# Mutating an antibody against a DUF4404 family protein

The target is a DUF4404 family protein, or possibly one domain of it, and the binder is an antibody Fv.

Target sequence: MALENLQDASETLEQAAADAEDDEIRERITTQAEQLGKLAERERGPDHGRLARHMHALQDLVDDTDGDLAAQIDDALASVRAYRETVSGV

Starting antibody: VH: QVQLQQSGPRLVRPSQTLSLTCAISGDSIGSSFEWWSWIRQSPSRGLEWLGRTLYREEQYNYYAVSVKSRITVNPDTSRNQFTLQLNSVTPEDTALYYCARDDDDDGESSWLAYWGQGTLVTVSS VL: QSALTQPASVSGSPGQSITISCTGTSSDIGADNFVSWYQQHPDKAPKVLLYDVSKRPSGVSSRFSGSKSGNTASLTISGLQAEDQADYHCSSEADYGTYVFGGGTKLTVL

In silico complex, binder last:
Amino acid sequence: MALENLQDASETLEQAAADAEDDEIRERITTQAEQLGKLAERERGPDHGRLARHMHALQDLVDDTDGDLAAQIDDALASVRAYRETVSGV
Amino acid sequence: QVQLQQSGPRLVRPSQTLSLTCAISGDSIGSSFEWWSWIRQSPSRGLEWLGRTLYREEQYNYYAVSVKSRITVNPDTSRNQFTLQLNSVTPEDTALYYCARDDDDDGESSWLAYWGQGTLVTVSS
Amino acid sequence: QSALTQPASVSGSPGQSITISCTGTSSDIGADNFVSWYQQHPDKAPKVLLYDVSKRPSGVSSRFSGSKSGNTASLTISGLQAEDQADYHCSSEADYGTYVFGGGTKLTVL
Repeated sequence: MALENLQDASETLEQAAADAEDDEIRERITTQAEQLGKLAERERGPDHGRLARHMHALQDLVDDTDGDLAAQIDDALASVRAYRETVSGV
Repeated sequence: QVQLQQSGPRLVRPSQTLSLTCAISGDSIGSSFEWWSWIRQSPSRGLEWLGRTLYREEQYNYYAVSVKSRITVNPDTSRNQFTLQLNSVTPEDTALYYCARDDDDDGESSWLAYWGQGTLVTVSS
Repeated sequence: QSALTQPASVSGSPGQSITISCTGTSSDIGADNFVSWYQQHPDKAPKVLLYDVSKRPSGVSSRFSGSKSGNTASLTISGLQAEDQADYHCSSEADYGTYVFGGGTKLTVL
């Protein structure tokens, strides 16, 4: 159930990467999509440290983009935040 | 380059609290996304991971089940260090204690990349 | 008692290959690919050799390789050299955010 939010974030970022025109931005988005997708496949979900790292990277991407692309990345960030609410110690 | 320097007493009496400090250079505990761990080693149990802490806006901790009721690991961002407190020690807690930084650069797992020099702590009357 | 089982000792001659096993459960080694291996020479802190089962940090010789099948991870050292004589420890994530080690294996190079 909770890992579905990470899979959703990964899929959103895959679409965002396909829409990105800048090679550097596309590579950064693809990296996050791949890493979140791998985390979603684990038996146990990521801890707060790993989540904080990804949320920071996604926020930087939102800040470095604009328009529809930034909105897509922000949607993925919202999915990661939703997952974080299920992690103990929050 | 990250370096970890340990300090603390070498002899502790049974029932007292074991306290150790790990000072960090080459990184900042307050702005790192990495975890900071304590590990100990004894002839009878080998290496034993004890617990870890992370501080980014909030403090997070995980502890080994075997010591969970007695252990506290705290970050100290102002001094760029982290500490171990182990309460109610017995001779079974005699060990070589290490601090370490957990690295994770691809989001899949972590490993103990940087280790302190080790502190031999004896628990004895 | 170690959570992961390693042989207490192994030996080999220079130039040979040896393999060290690390057996756990479906809750640790079998759950994910969070297996690391550490080399420890006498009176020194452990140093990481492998992480994520088979990945080598920069500066670690390609003579060290790793694999996993089911609940057992393996470290293979090819082209054995005298400086490989050391203790070897495996580790795995065991529960949410926690870690366990194997009992360690003493490698003797004869």

The site centres on the target's R42 to D47 loop and its flanking helices. Numbering runs sequentially along each chain, without an antibody scheme. All structures and outcomes come from computer prediction, not from an assay. Each round mutates the parent sequence, the best design so far.

1. Heavy-chain D104 grazes target R50 and R53, while light-chain F34 rests on target R42. Should D104Y with F34D be avoided? Not necessarily: predicted binding is about the same, and the parent sequence stays. Y104 lies against both arginines, but D34 only brushes target R42 and R50. Packing gained on one side may offset packing lost on the other.

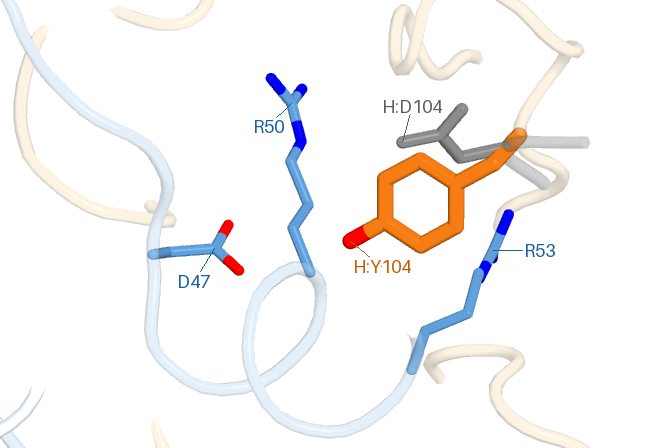
Heavy-chain D104Y near target D47, R50 and R53, with the old side chain gray, the new one orange and target residues blue. Throughout, dashed lines are the polar contacts of just the one model drawn; the description keeps to bonds found in a majority of the models.

2. Heavy-chain F33 covers target A52, R53 and H56, and light-chain D95 skims target R44. With F33H and D95N, is binding tightened or loosened? Loosened, the prediction says. The variant cannot be placed reliably, so contacts offer no explanation, though histidine may be too polar to replace phenylalanine.

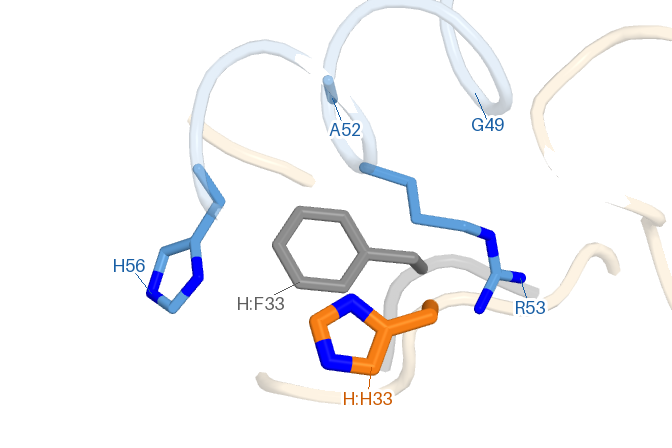
Heavy-chain F33H, overlaid on the parent pose, with target G49, A52, R53 and H56.

3. Heavy-chain S109 just reaches target R50, and light-chain Y96 leans on target R44. What do S109Y and Y96N mean for binding? Reduced binding is predicted. No dependable pose emerges, and the two mutations' effects cannot be separated.

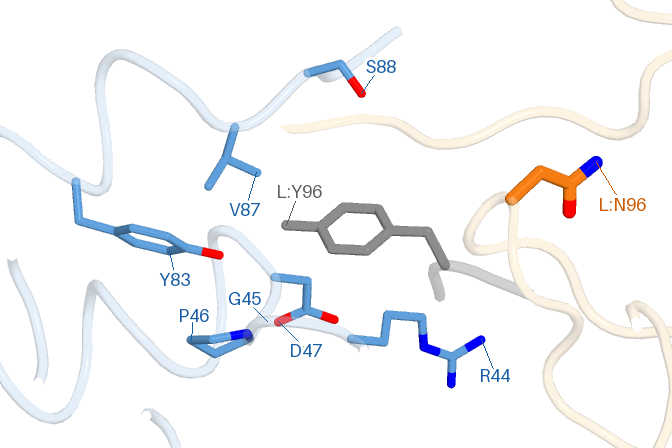
Light-chain Y96N beside target R44 to D47 and V87.

4. Should heavy-chain F33I and light-chain F34I, which replace the rings on the target's A52/R53/H56 patch and R42 respectively, be avoided? Yes, predicted binding drops. The pose is uncertain, but branched isoleucine may be a poor substitute for a flat ring at one or both positions.

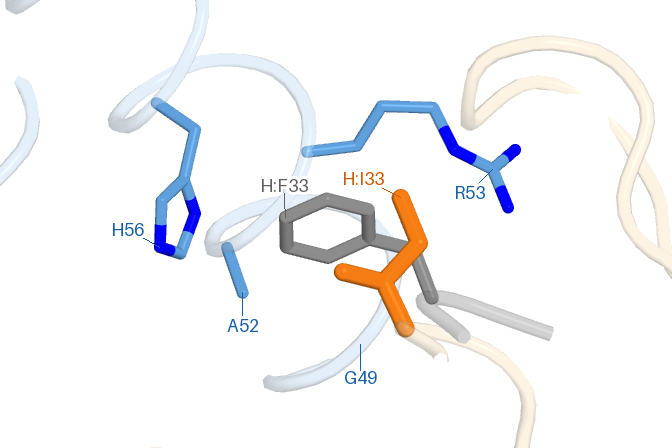
Heavy-chain F33I with target G49, A52, R53 and H56.

5. Heavy-chain E108 forms a salt bridge with target K38 and a backbone hydrogen bond to target R50, which heavy-chain S110 grazes. Do E108G and S110Y tighten or loosen binding? They tighten it greatly in the model, and this becomes the parent sequence. The G108 backbone bonds to target R42 and R50, while Y110 sits against target D47 and R50 and hydrogen-bonds to D47. Heavy-chain D106 also gains a bond to target Q35. Glycine's flexibility may let the loop settle while tyrosine fills space, but neither can be credited alone.

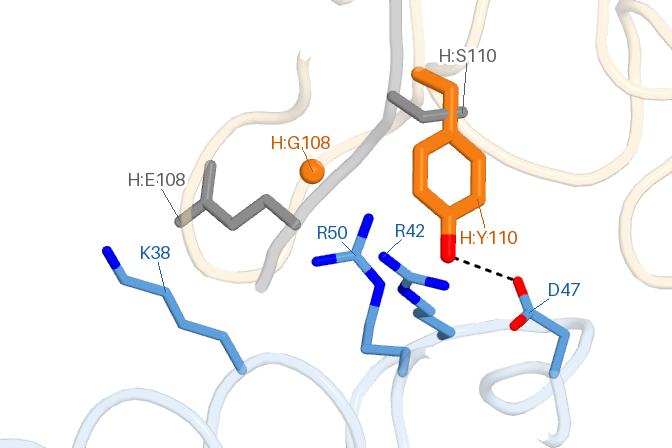
Heavy-chain E108G and S110Y among target K38, R42, D47 and R50.

6. Heavy-chain E58 and light-chain G97 make only glancing contact with target R84 and D47, respectively. What follows from E58G with G97A? Much weaker predicted binding. G58 has no lasting contact, A97 still skims D47, and heavy-chain R56 and Y60 lose contacts. Adding one glycine and removing another may reshape the loops.

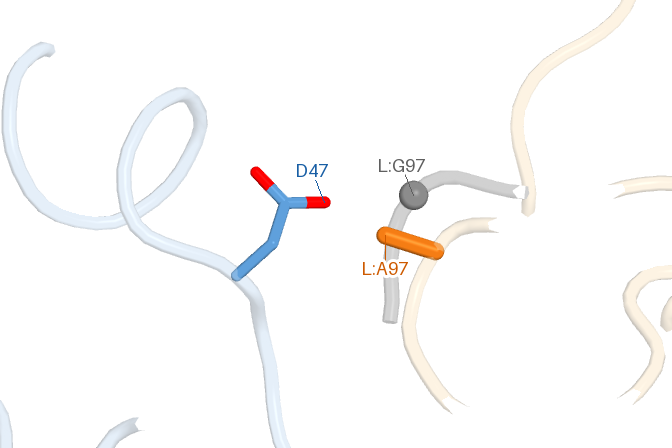
Light-chain G97A next to target D47.

7. Backbone hydrogen bonds link heavy-chain G108 to target R42 and R50, and light-chain A94 to target R44. Should G108H with A94Q be avoided? Yes, modelled binding falls sharply. H108 keeps only the R42 bond, Q94 hardly reaches R44, and heavy-chain D106 lets go of target Q35. Larger side chains may hinder the backbone's close approach.

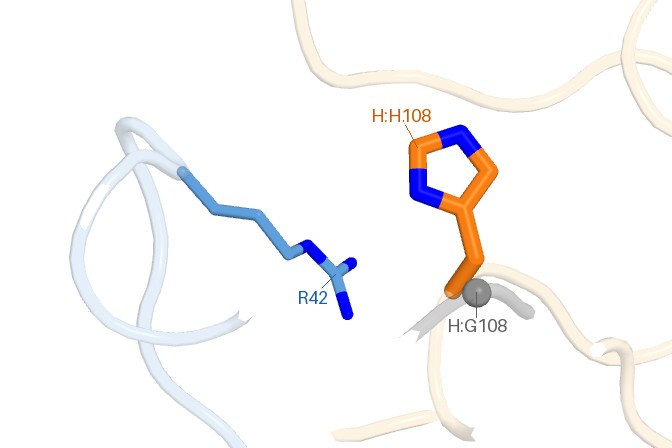
Heavy-chain G108H beside target R42.

8. Heavy-chain E34 has no stable target contact, while light-chain Y96 spans target R44, G45, P46 and V87. With E34I and Y96V, is binding tighter or looser? Tighter, by prediction, and both mutations carry forward. I34 also makes no stable contact, V96 nestles against target R44 and D47, and heavy-chain W35, L54 and E58 gain contacts. A smaller residue at 96 may let the heavy chain seat better, although I34 could contribute indirectly.

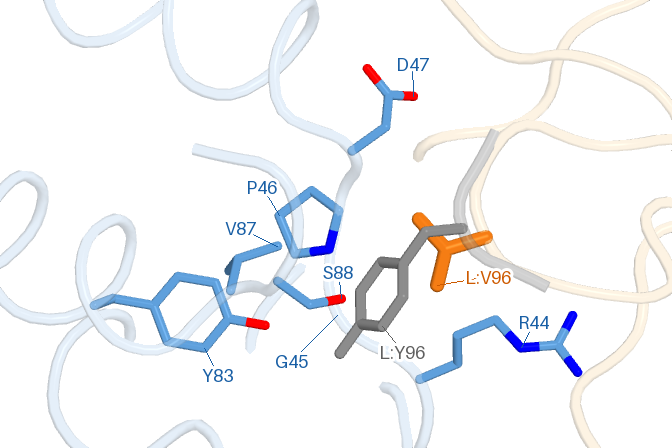
Light-chain Y96V with target R44 to D47 and V87.

9. Heavy-chain F33 lies on target A52, R53 and H56, and heavy-chain Y110 hydrogen-bonds to target D47. What is the consequence of F33E with Y110E? A large loss of predicted binding. E33 still touches R53 and bonds to H56 but loses A52, while E110 puts negative charge beside D47. Repulsion and lost aromatic packing probably both matter.

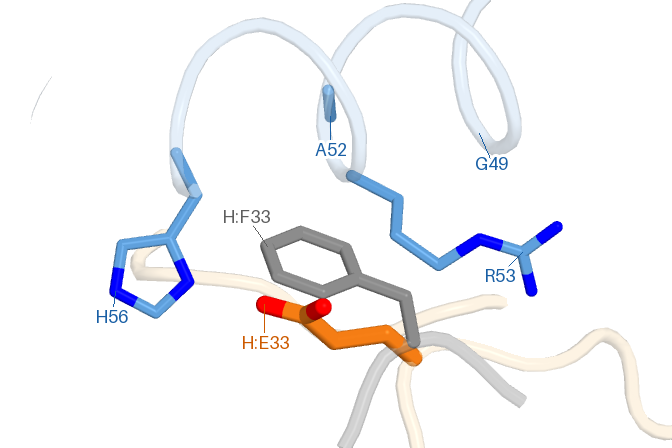
Heavy-chain F33E facing target G49, A52, R53 and H56.

10. Light-chain D32 makes a salt bridge with target R42 and bonds to the backbone of target E43 and R44; light-chain V96 touches target R44 and D47. Should D32E with V96D be avoided? Yes, computed binding is far weaker. E32 loses the salt bridge and R44 bond and sits near the like-charged E43, while D96 disengages. Glutamate may be too long here, and aspartate ill suited beside D47.

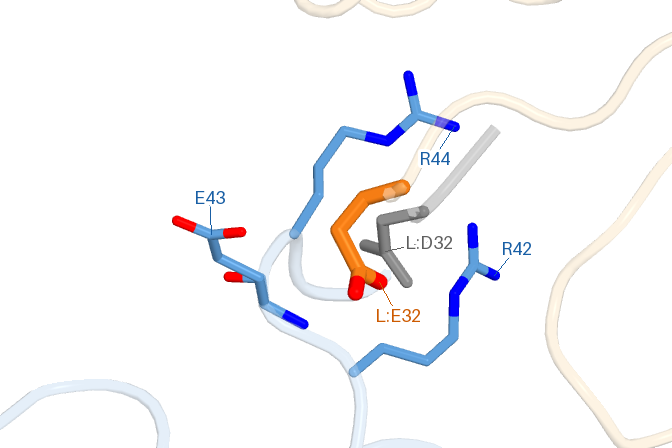
Light-chain D32E against target R42, E43 and R44.

11. Heavy-chain R56 hydrogen-bonds to target H56, and light-chain D32 to the target loop's backbone. Do R56L and D32F tighten or loosen binding? They loosen it considerably in the prediction. L56 rests on target A52 and H56, and F32 on target E43 and R44, but the hydrogen bonds vanish. Nonpolar contact apparently cannot replace them.

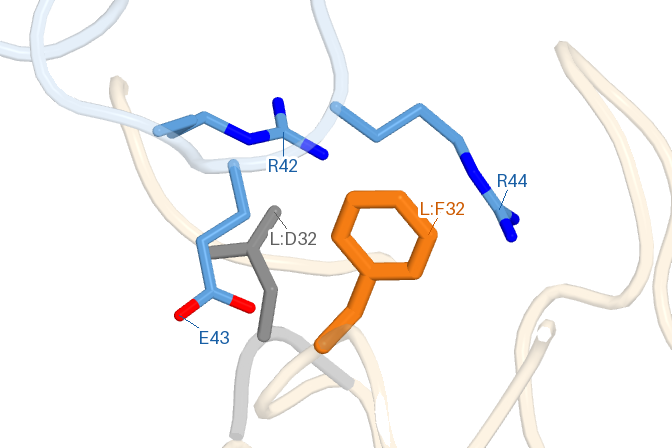
Light-chain D32F with target R42, E43 and R44.

12. Neither heavy-chain I34 nor light-chain P57 consistently touches the target. What do I34E and P57L do to binding? Predicted binding is essentially unaltered, so the parent sequence stays. Neither new residue engages the target. Tolerating the return of E34 hints that light-chain Y96V matters more in round 8, though P57L clouds the comparison.

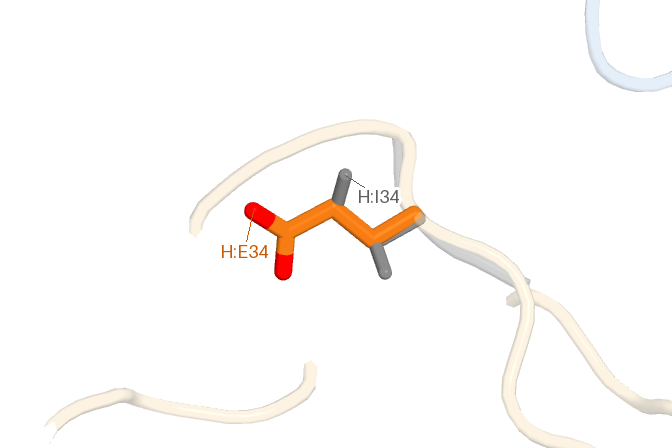
Heavy-chain I34E, with no target residue near enough to draw.

13. Heavy-chain F33 covers the patch around target R53, and heavy-chain R52 forms a salt bridge with target D47. Should F33N with R52T be avoided? Yes, expected binding drops steeply. The antibody adopts a different pose, with N33 grazing target D60 and T52 making no lasting contact. Losing both interactions plausibly unsettles the original arrangement.

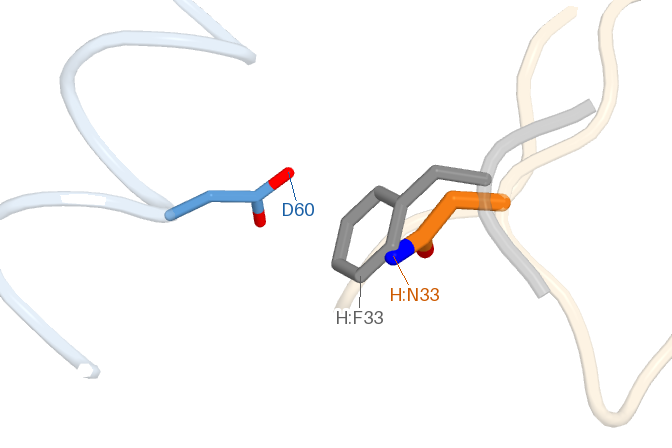
Heavy-chain F33N near target D60, with the parent overlaid on the new pose.

14. Heavy-chain Q59 has no stable target contact, and light-chain D95 only brushes target R44. With Q59R and D95G, is binding tightened or loosened? Tightened, according to the model, and both join the parent sequence. The new residues touch no more than the old. Light-chain E93 gains a salt bridge to target R44, while light-chain D32 and heavy-chain R52 lose theirs. Glycine may relax the loop, but these mixed changes do not clearly explain the gain.

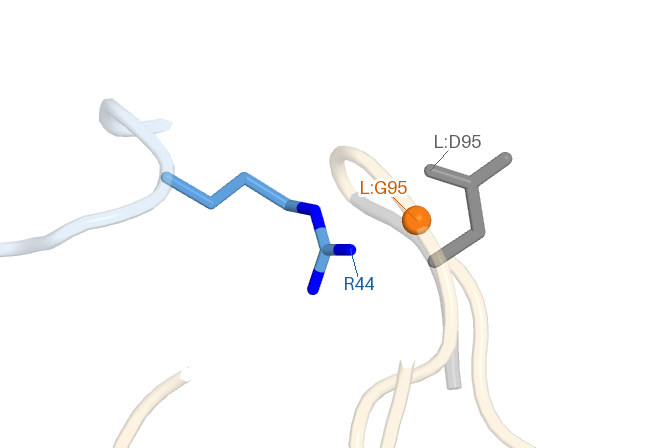
Light-chain D95G beside target R44.

15. Heavy-chain R56 bonds to target H56, while heavy-chain D106 bonds to target Q35 and R50 and pairs with the charge of target K38. What results from R56T with D106N? Greatly reduced predicted binding. T56 loses contact, and N106 merely skims target Q35 and R53. Threonine is probably too short, and neutral asparagine cannot keep the salt bridge.

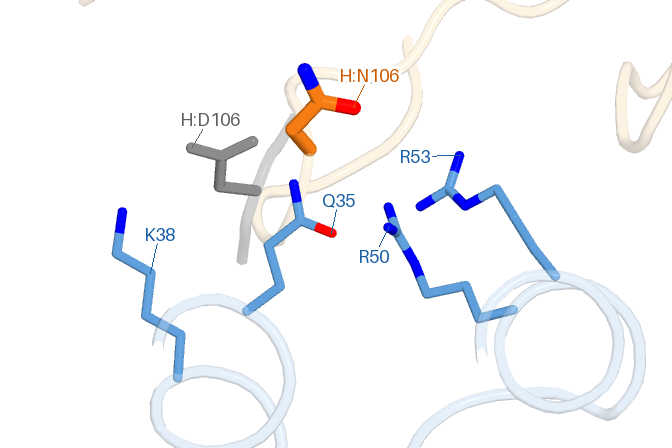
Heavy-chain D106N among target Q35, K38, R50 and R53.

16. Heavy-chain L54 sits on target G49, and light-chain D32 holds the backbone of target E43 and R44. Should L54I with D32Y be avoided? Yes, predicted binding is much weaker. There is no trustworthy pose to inspect, though the result echoes round 11, which also puts a ring at light-chain 32.

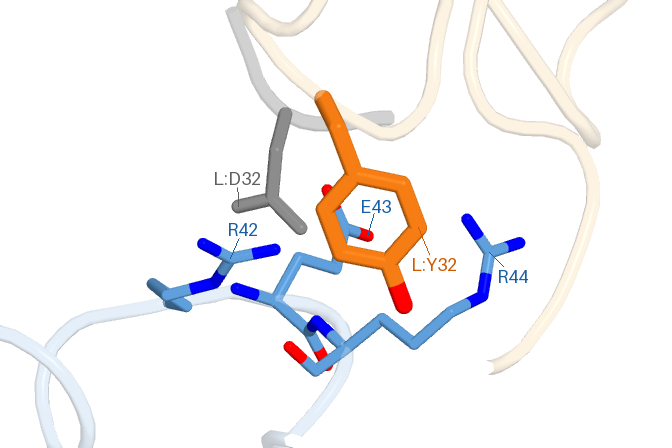
Light-chain D32Y, overlaid on the parent pose, with target R42, E43 and R44.

17. Heavy-chain D106 engages target Q35, K38 and R50, and light-chain V96 meets target R44 and D47. Do D106T and V96K tighten or loosen binding? They loosen it markedly in the model. T106 touches Q35 and hydrogen-bonds to K38 without a salt bridge, while K96 scarcely reaches D47. Lost charge pairing and lost packing are both plausible causes.

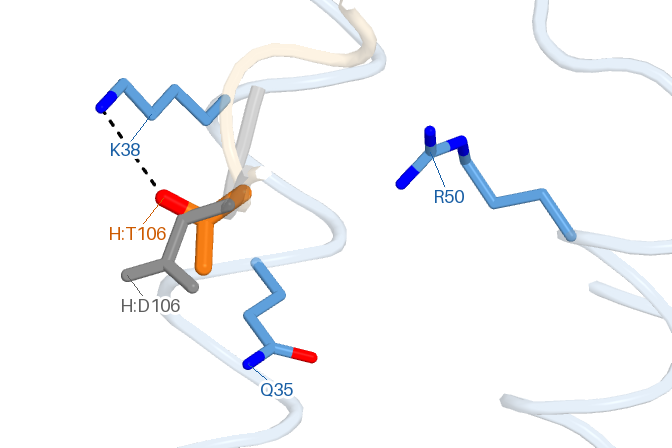
Heavy-chain D106T with target Q35, K38 and R50.

18. Light-chain F34 rests on target R42, and light-chain V96 on target R44 and D47. What is the effect of F34Y with V96Y? Little change in predicted binding, so the parent sequence stays. Y34 adds a bond to the backbone of R44, and Y96 spreads across target R44 to P46 and V87. Light-chain E93 loses its salt bridge to R44, perhaps cancelling those gains.

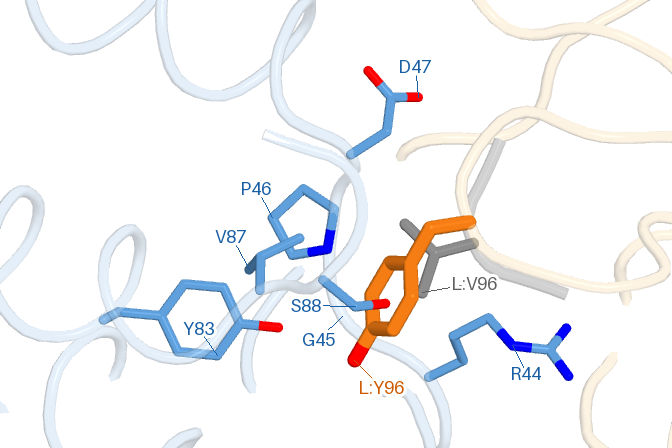
Light-chain V96Y alongside target R44 to D47 and V87.

The best design comes from round 14 and is predicted to bind far better than the start, with a confidently modelled interface. It carries heavy-chain E34I, Q59R, E108G and S110Y, plus light-chain D95G and Y96V.

Final antibody: VH: QVQLQQSGPRLVRPSQTLSLTCAISGDSIGSSFIWWSWIRQSPSRGLEWLGRTLYREERYNYYAVSVKSRITVNPDTSRNQFTLQLNSVTPEDTALYYCARDDDDDGGSYWLAYWGQGTLVTVSS VL: QSALTQPASVSGSPGQSITISCTGTSSDIGADNFVSWYQQHPDKAPKVLLYDVSKRPSGVSSRFSGSKSGNTASLTISGLQAEDQADYHCSSEAGVGTYVFGGGTKLTVL

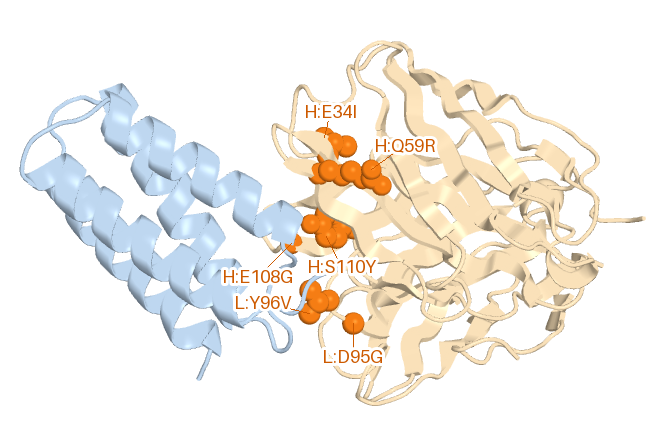
The final complex, with the target pale blue, the antibody pale orange and side chains that differ from the start as orange spheres.

What does this target want? Mutations come in pairs here, so preferences at single positions are inferences. In the heavy-chain CDR3 loop, the predictions favor an acidic D106 facing target K38 and Q35, a flexible G108 whose backbone reaches target R42, and Y110 against target D47. Elsewhere on the heavy chain, they favor an aromatic F33 over target A52, R53 and H56, and a long hydrogen-bond donor at 56, with W35, L54, Y60 and Y62 supplying the surrounding packing.

On the light chain, they favor a short, polar D32 for the target loop's backbone, a ring at 34 against target R42, and an acidic E93 for target R42 and R44. Position 96 suits an uncharged packing residue, either valine or, alongside Y34, tyrosine.

The predictions argue against bulk at heavy-chain 108 or light-chain 32, either charge at light-chain 96, and replacing heavy-chain F33. Although the site is rich in arginine, acids need careful placement, because target E43 and D47 can repel them.